The target is the PDZ domain of Caenorhabditis elegans Syntrophin-1: TVRVVKYDGNGLGISIKGGRDNNMPIVISKIFKGMAADQAGELFLDDVIISVNGENLLDASHEEAVRALKRAGRVVDLQVQYRR

The starting antibody Fv, numbered sequentially along each chain: VH: QVQLQESGPGLVKPSQTLSLTCSFSGFSFSTDYYAIGWIRQPSGKGLEWLAHIQDDGSTFYNPSLKSRLTISKDTSKNQVSLKITSVTAADTAVYFCARNLEFTEYFDSWGQGTLVTVSS VL: DIQMTQSTSSLSASVGDRVTITCRASQSISTNLNWYQQKPGKAVKLLIYWASNLQSGVPSRFSGSGSGTDYTLTISSLQQEDFATYFCQQEFDDPVTFGQGTKLEIK

Predicted complex (target, then binder):
Amino acid sequence: TVRVVKYDGNGLGISIKGGRDNNMPIVISKIFKGMAADQAGELFLDDVIISVNGENLLDASHEEAVRALKRAGRVVDLQVQYRR
Amino acid sequence: QVQLQESGPGLVKPSQTLSLTCSFSGFSFSTDYYAIGWIRQPSGKGLEWLAHIQDDGSTFYNPSLKSRLTISKDTSKNQVSLKITSVTAADTAVYFCARNLEFTEYFDSWGQGTLVTVSS
Amino acid sequence: DIQMTQSTSSLSASVGDRVTITCRASQSISTNLNWYQQKPGKAVKLLIYWASNLQSGVPSRFSGSGSGTDYTLTISSLQQEDFATYFCQQEFDDPVTFGQGTKLEIK
């Protein structure tokens, strides 16, 4: 589990791809340099997002994953699985 | 129907600040989870992404231009604005606004573009 | 920045032809590749996202494929309304970048 805390004027700083509707898991597709996720230093491209603040994403659609990340608020606990 | 419409000054003198506004309809930041941003195209050249802004106020800028760009929103008016300071002839382009679902960077709806010419 | 190269700047074809447009990235982009259609005076239209996913409302004659550094857009049977410039775009790294475009001219 990786805890990312957003700060004023910055979002989480990741992009995702995949989901049930694309027949693939939700994975981190981009980490924006200098934003909260990058500064945490524990997230990597192609990591599978298992859950967001306890909400399971293994069978989520892409939009369900976006909603979960949006609802996570300022403190975001990401359970990830290394894919490399 | 999803619509985005750019408005801008048409002509701007060098060293001035270029201000652009994107008005949108057919979707909402808060209920549809979209970001709105700007992409430009100089005449006969490729597209260059500039910036986008999310509902929560998070801003994302092209690093090569970040010092000159400010993106902002007015949610009550369904508008997103971009300012580019200290313009030169290199900033002459067609400016498009476009939306992307938050946490992705493919642009699924675009405006028609507005030409801005930087000339004295 | 990741450089996106479309080696062909213009291409002529006839209605009914199968057309393939290529795009190469300067490094692997893990299928984080999108295709757009641009016609003069009109809004740019998304065709394909993440290399092979067809955007809603886009005709099935459009398809995309590729991996790593090499990607293609295919139009299986060219129609007159397909006259346009086609751009690839990567979303793998910041900033997103676009190819310079391939203009498709219909004979």
């Amino acid at each position: 589990t990786v805890r990312v805390v957003k700060y004023d004027g910055n979002g989480l700083g990741i992009s995702i791809k995949g989901g049930r509707d694309n027949n693939m898991p939700i994975v981190i597709s981009k980490i924006f340099k200098g934003m909260a996720a990058d500064q945490a230093g524990e997230l990597f491209l192609d990591d599978v997002i298992i859950s967001v603040n306890g909400e399971n994403l293994l069978d989520a659609s892409h939009e369900e994953a976006v909603r979960a990340l949006k609802r996570a608020g300022r403190v975001v606990d990401l359970q990830v699985q290394y894919r490399r | 129907q999803v619509q985005l419409q750019e408005s801008g000054p048409g002509l701007v003198k060098p060293s001035q600040t270029l201000s652009l506004t994107c008005s949108f309809s057919g979707f909402s930041f808060s209920t549809d989870y979209y970001a709105i941003g700007w992409i430009r195209q100089p005449s006969g050249k490729g597209l260059e992404w500039l910036a986008h802004i999310q509902d929560d106020g998070s801003t994302f800028y092209n690093p090569s231009l970040k010092s000159r760009l400010t993106i902002s929103k007015d949610t009550s008016k369904n508008q997103v604005s971009l300012k580019i300071t200290s313009v030169t002839a290199a900033d002459t382009a067609v400016y498009f606004c476009a939306r992307n679902l938050e946490f992705t960077e493919y642009f699924d709806s675009w405006g028609q573009g507005t030409l801005v010419t930087v000339s004295s | 920045d990741i450089q996106m190269t479309q080696s062909t700047s213009s291409l002529s074809a006839s209605v009914g032809d199968r057309v393939t447009i290529t795009c190469r990235a300067s490094q692997s982009i893990s299928t984080n590749l999108n295709w757009y259609q641009q016609k003069p005076g009109k809004a740019v239209k998304l065709l394909i996202y993440w290399a092979s996913n067809l955007q809603s409302g886009v005709p099935s004659r459009f398809s995309g494929s590729g991996s790593g550094t090499d990607y293609t857009l295919t139009i299986s049977s060219l129609q007159q309304e397909d006259f346009a410039t086609y751009f690839c775009q990567q979303e793998f790294d910041d900033p997103v970048t676009f190819g310079q475009g391939t203009k498709l001219e219909i004979k």

All structures and binding effects described here are computed, and none has been tested experimentally.

## Step 1: Adjacent aspartates

In a phrase, the prediction for VH Asp55Ile/Asp56Ser is far worse. Both CDR-H2 aspartates graze target Lys70, and the second also approaches target Lys6. The variant cannot be placed reliably, perhaps because it gives up attraction to these lysines. The starting design remains the baseline.

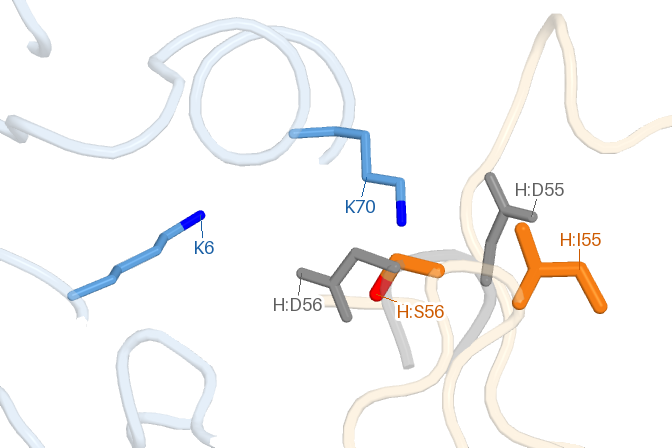
VH Asp55Ile/Asp56Ser overlaid on the baseline pose, with old side chains gray, new ones orange, and target Lys6 and Lys70 blue. Here and below, any dashes link polar atoms that lie close in one sampled model; some don't hold up in repeat predictions, and the text doesn't count them.

## Step 2: Redistributing aromatics

With VH Asp55Tyr/Phe103Val and VL Phe92Ile, the binder is expected to bind less tightly. VH Phe103 nestles against target Ile14, Ile16, Val66 and Leu69 and forms a backbone hydrogen bond with Ile16. Valine may underfill this hydrophobic site, although the variant's pose is uncertain and any of the substitutions could contribute.

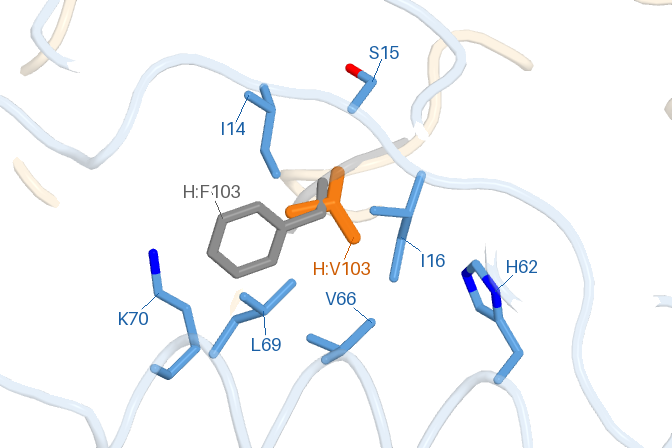
VH Phe103Val among target Ile14, Ile16, Val66 and Leu69.

## Step 3: Arginine in CDR-L1

The VL Ser30Arg variant is predicted to bind about as well as the baseline. Arginine keeps the backbone hydrogen bond to target Lys17 and adds packing with target Leu45 and a salt bridge to Asp46. Packing lost elsewhere may offset these gains. The substitution is set aside.

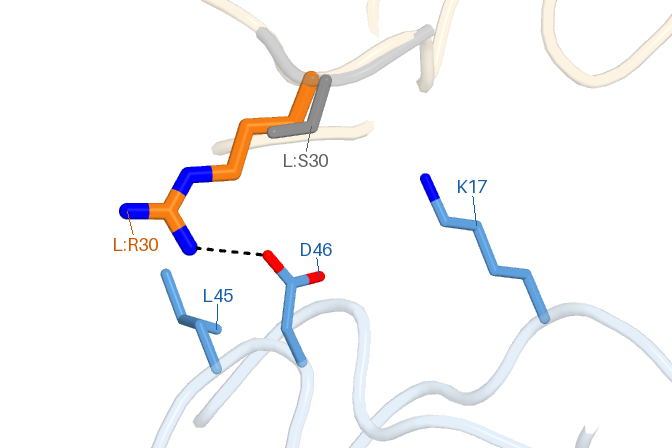
VL Ser30Arg with target Lys17, Leu45 and Asp46.

## Step 4: Three loops together

Modeled engagement wanes sharply with VH Glu105Ser and VL Ser30Phe/Phe92Arg. In the baseline, the glutamate contacts target Ser15 and Phe32, the serine bonds to target Lys17, and the phenylalanine covers target Leu45. No dependable pose emerges to show which change matters.

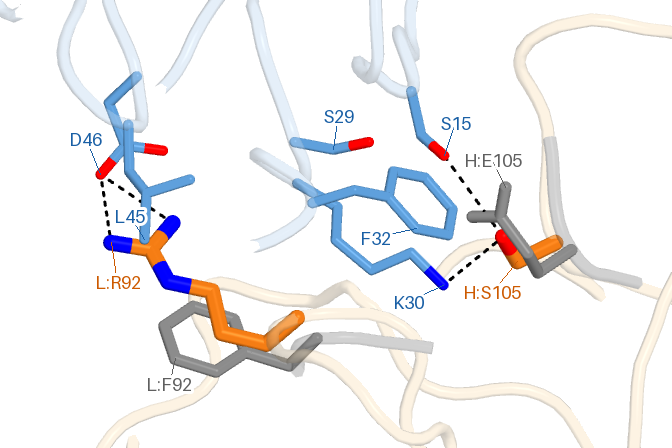
VH Glu105Ser and VL Phe92Arg near target Ser15, Lys30, Phe32 and Leu45.

## Step 5: Smaller side chains

Against the target, VH Tyr33Gly/Glu102Ala with VL Asn53Ser is predicted to perform far worse than the baseline. The tyrosine lies across helical target residues Val66, Arg67 and Lys70, the glutamate pairs with Lys70, and the asparagine brushes target Asn22. Stripping the helix contacts plausibly explains why the variant has no convincing placement.

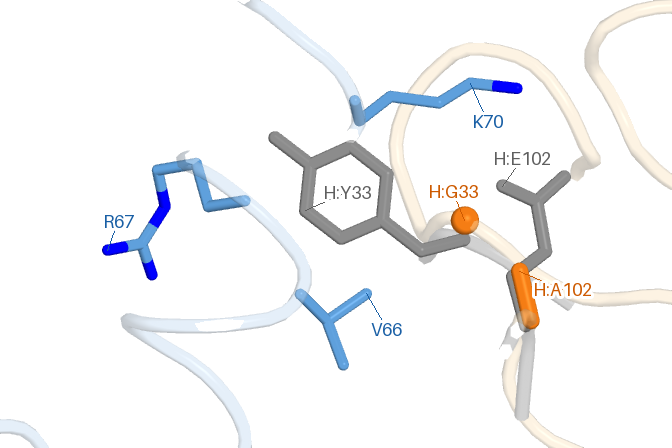
VH Tyr33Gly/Glu102Ala overlaid on the baseline pose beside target Val66, Arg67 and Lys70.

## Step 6: Alanine alone

Predicted affinity after VH Glu102Ala is greatly reduced. Alanine cannot reproduce the glutamate's salt bridge to target Lys70 and offers little packing, and the pose becomes uncertain. This baseline appears to depend on that pairing.

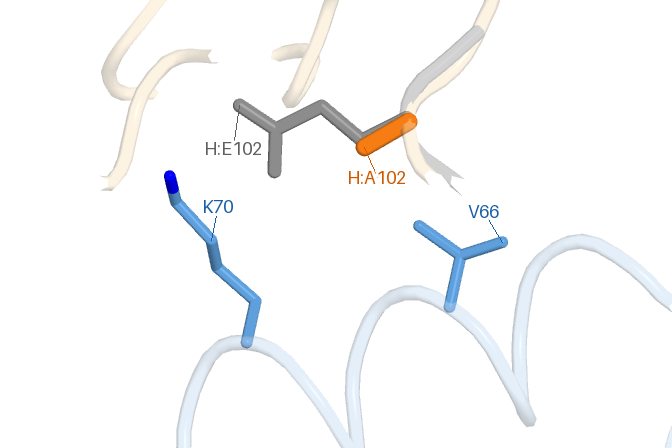
VH Glu102Ala overlaid on the baseline pose beside target Val66 and Lys70.

## Step 7: Valine in CDR-H3

The computed verdict on VH Glu105Val is much worse. Glutamate hydrogen-bonds to target Ser15 and rests against target Phe32, whereas valine yields no trustworthy pose. The position probably needs length, polarity or negative charge.

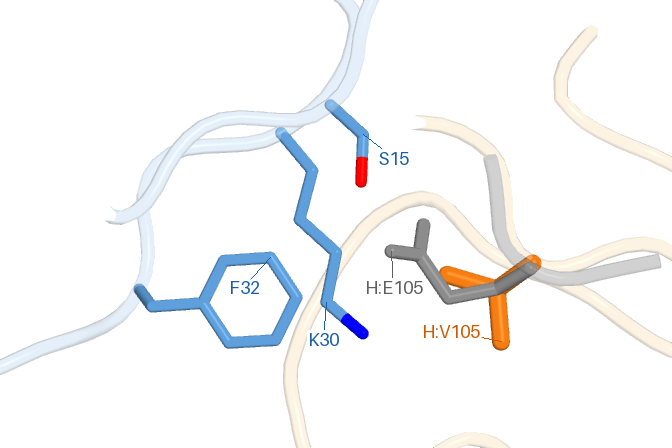
VH Glu105Val with target Ser15, Lys30 and Phe32.

## Step 8: Added acids

With VH Ser58Asp and VL Phe92Asp, binding is expected to be about as tight. VH Asp58 trades a hydrogen bond to the target's Gly11 backbone for packing, while VL Asp92 only skims target Leu45. A new salt bridge between VH Asp56 and target Lys70 may compensate. The baseline stands.

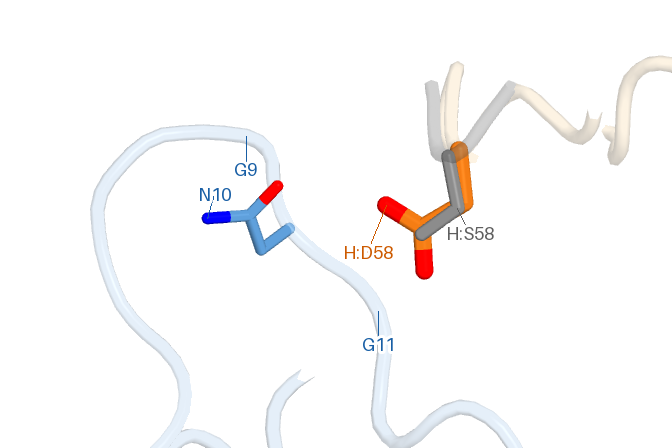
VH Ser58Asp beside target Gly9, Asn10 and Gly11.

## Step 9: Isoleucine in CDR-H2

The VH Ser58Ile variant is predicted to bind better and becomes the baseline. The hydrogen bond to target Gly11 gives way to light contact with the target's Gly9–Gly11 loop and Met35. VH Asp56 pairs with target Lys70, but it also does so in step 8 without net benefit, so the contacts do not fully explain the gain.

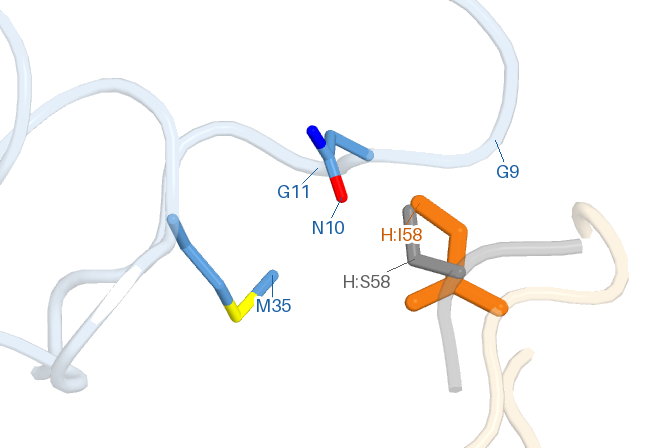
VH Ser58Ile beside target Gly9, Asn10, Gly11 and Met35.

## Step 10: Charge and length

Predicted engagement falls steeply with VH Asp32Arg/Asp55Glu. VH Asp32 has no stable target contact, while VH Asp55 now forms a salt bridge with target Lys70. Arginine may be repelled by the basic helix face, or glutamate may misplace the carboxylate; without a reliable pose, both remain conjecture.

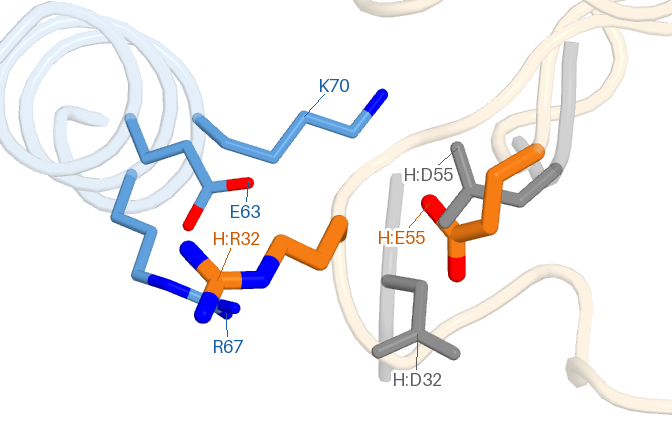
VH Asp32Arg/Asp55Glu overlaid on the baseline pose near target Glu63, Arg67 and Lys70.

## Step 11: A VL combination

VL Ser30Arg/Phe92Leu/Asp93Ser is predicted to outperform the baseline and is carried forward. Arginine again reaches target Leu45 and Asp46, despite nearby target Arg83. Leucine touches Leu45 more lightly than phenylalanine does, and serine, like aspartate, only grazes target Lys30. Since arginine alone is neutral in step 3, the gain may involve its companions or the altered baseline.

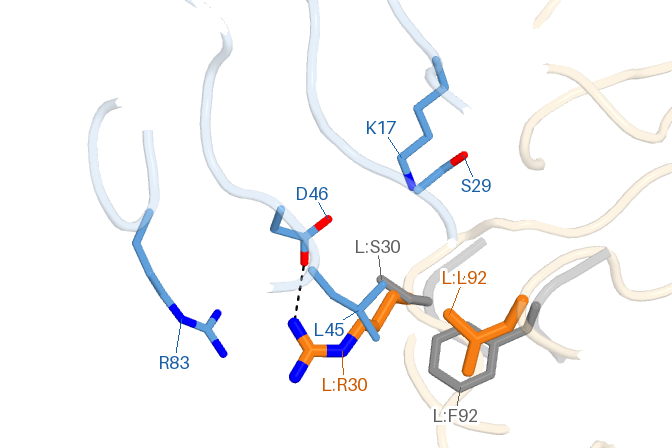
VL Ser30Arg/Phe92Leu with target Lys17, Leu45, Asp46 and Arg83.

## Step 12: Alanine revisited

Predicted affinity after VH Glu102Ala is essentially unchanged this time. Its salt bridge to target Lys70 disappears, but this baseline has acquired bridges to that lysine from VH Asp55 and Asp56, which may cushion a loss that is severe in step 6. Glutamate stays.

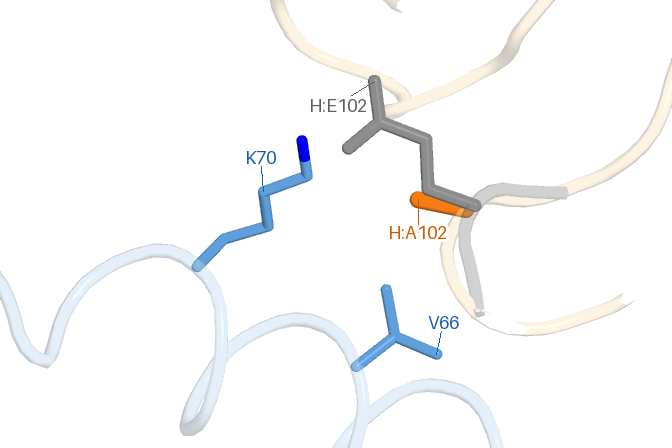
VH Glu102Ala with target Val66 and Lys70.

## Step 13: One carbon shorter

In a word, the prediction for VH Ile36Val/Glu102Asp is better, and both substitutions join the baseline. Aspartate preserves the packing and salt bridge with target Lys70, while VH position 36 makes no lasting target contact either way. Subtle loop positioning may be responsible, but the contacts single out neither substitution.

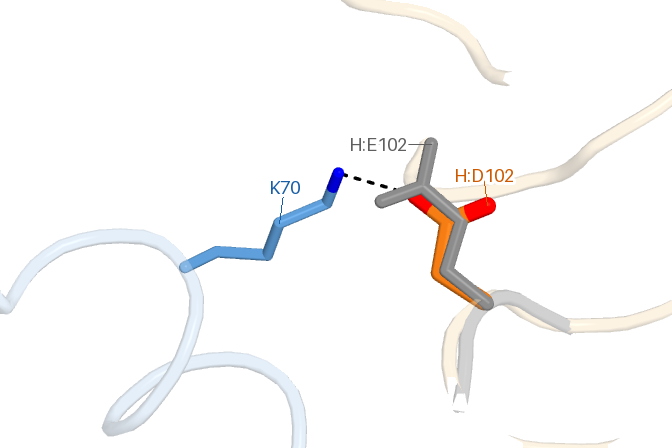
VH Glu102Asp beside target Lys70.

## Step 14: Leucine in CDR-L2

With VL Trp50Leu, the binder is expected to bind less tightly. Tryptophan spans target Lys17, Asn22 and His62, whereas leucine retains only Lys17. New contacts from CDR-H3 apparently cannot replace the broad indole surface.

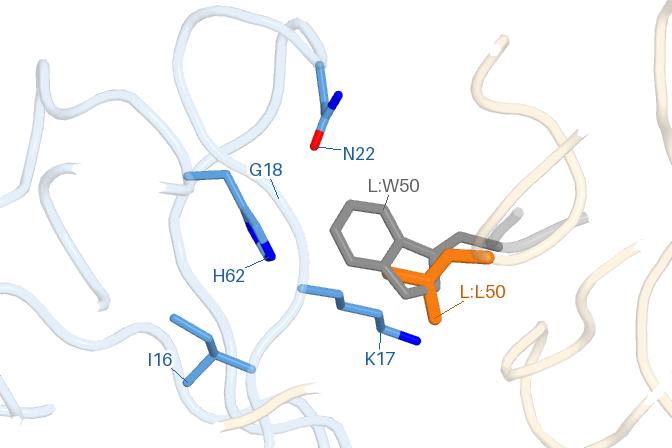
VL Trp50Leu with target Lys17, Asn22 and His62.

## Step 15: An amide and a hydroxyl

The VH Asp56Asn/Phe60Tyr variant is predicted to bind worse. Tyrosine keeps the ring's contacts with target Phe32 and Met35, while asparagine forfeits the salt bridge to target Lys70. Lost charge is the likelier cause, though the hydroxyl is not tested separately.

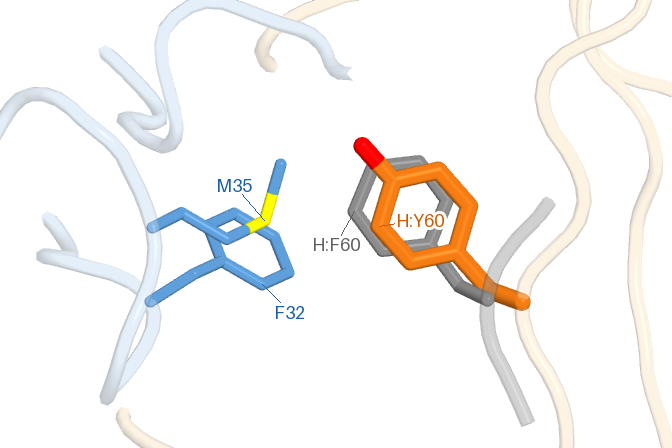
VH Phe60Tyr with target Phe32 and Met35.

## What the target wants

The best design combines VH Ile36Val/Ser58Ile/Glu102Asp with VL Ser30Arg/Phe92Leu/Asp93Ser and is predicted to bind far better than the start: VH: QVQLQESGPGLVKPSQTLSLTCSFSGFSFSTDYYAVGWIRQPSGKGLEWLAHIQDDGITFYNPSLKSRLTISKDTSKNQVSLKITSVTAADTAVYFCARNLDFTEYFDSWGQGTLVTVSS VL: DIQMTQSTSSLSASVGDRVTITCRASQSIRTNLNWYQQKPGKAVKLLIYWASNLQSGVPSRFSGSGSGTDYTLTISSLQQEDFATYFCQQELSDPVTFGQGTKLEIK

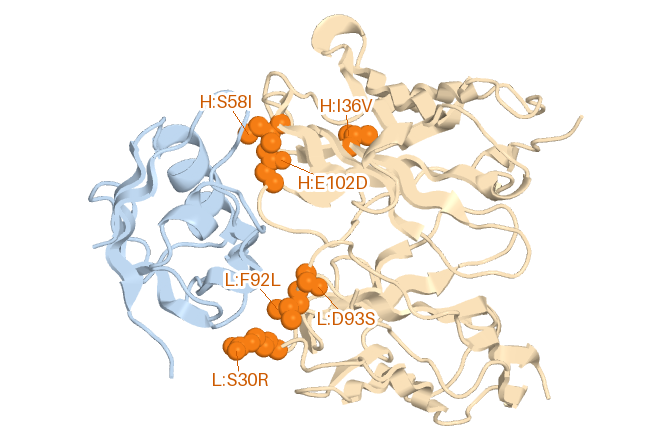
The final complex, with the target pale blue, the binder pale orange and substituted side chains as orange spheres.

The predictions favor carboxylates facing the target's lysines: aspartates at VH 55, 56 and 102 around Lys70, and VH Glu105 with VL Asp94 at Lys30. They also favor broad aromatic surfaces, with VH Phe103 between the target's strand and helix, VH Tyr33 along that helix, VH Phe60 against target Phe32 and Met35, and VL Trp50 across target Lys17, Asn22 and His62. Of these rings, only the tryptophan is tested alone. Isoleucine at VH 58 suits the target's Gly9–Gly11 loop, and arginine at VL 30 complements target Asp46, although a gain appears only in combination.

The predictions discourage shrinking those aromatics, replacing VH Glu105 with a small neutral residue, and thinning the acidic cluster around target Lys70, especially when a single salt bridge holds that lysine.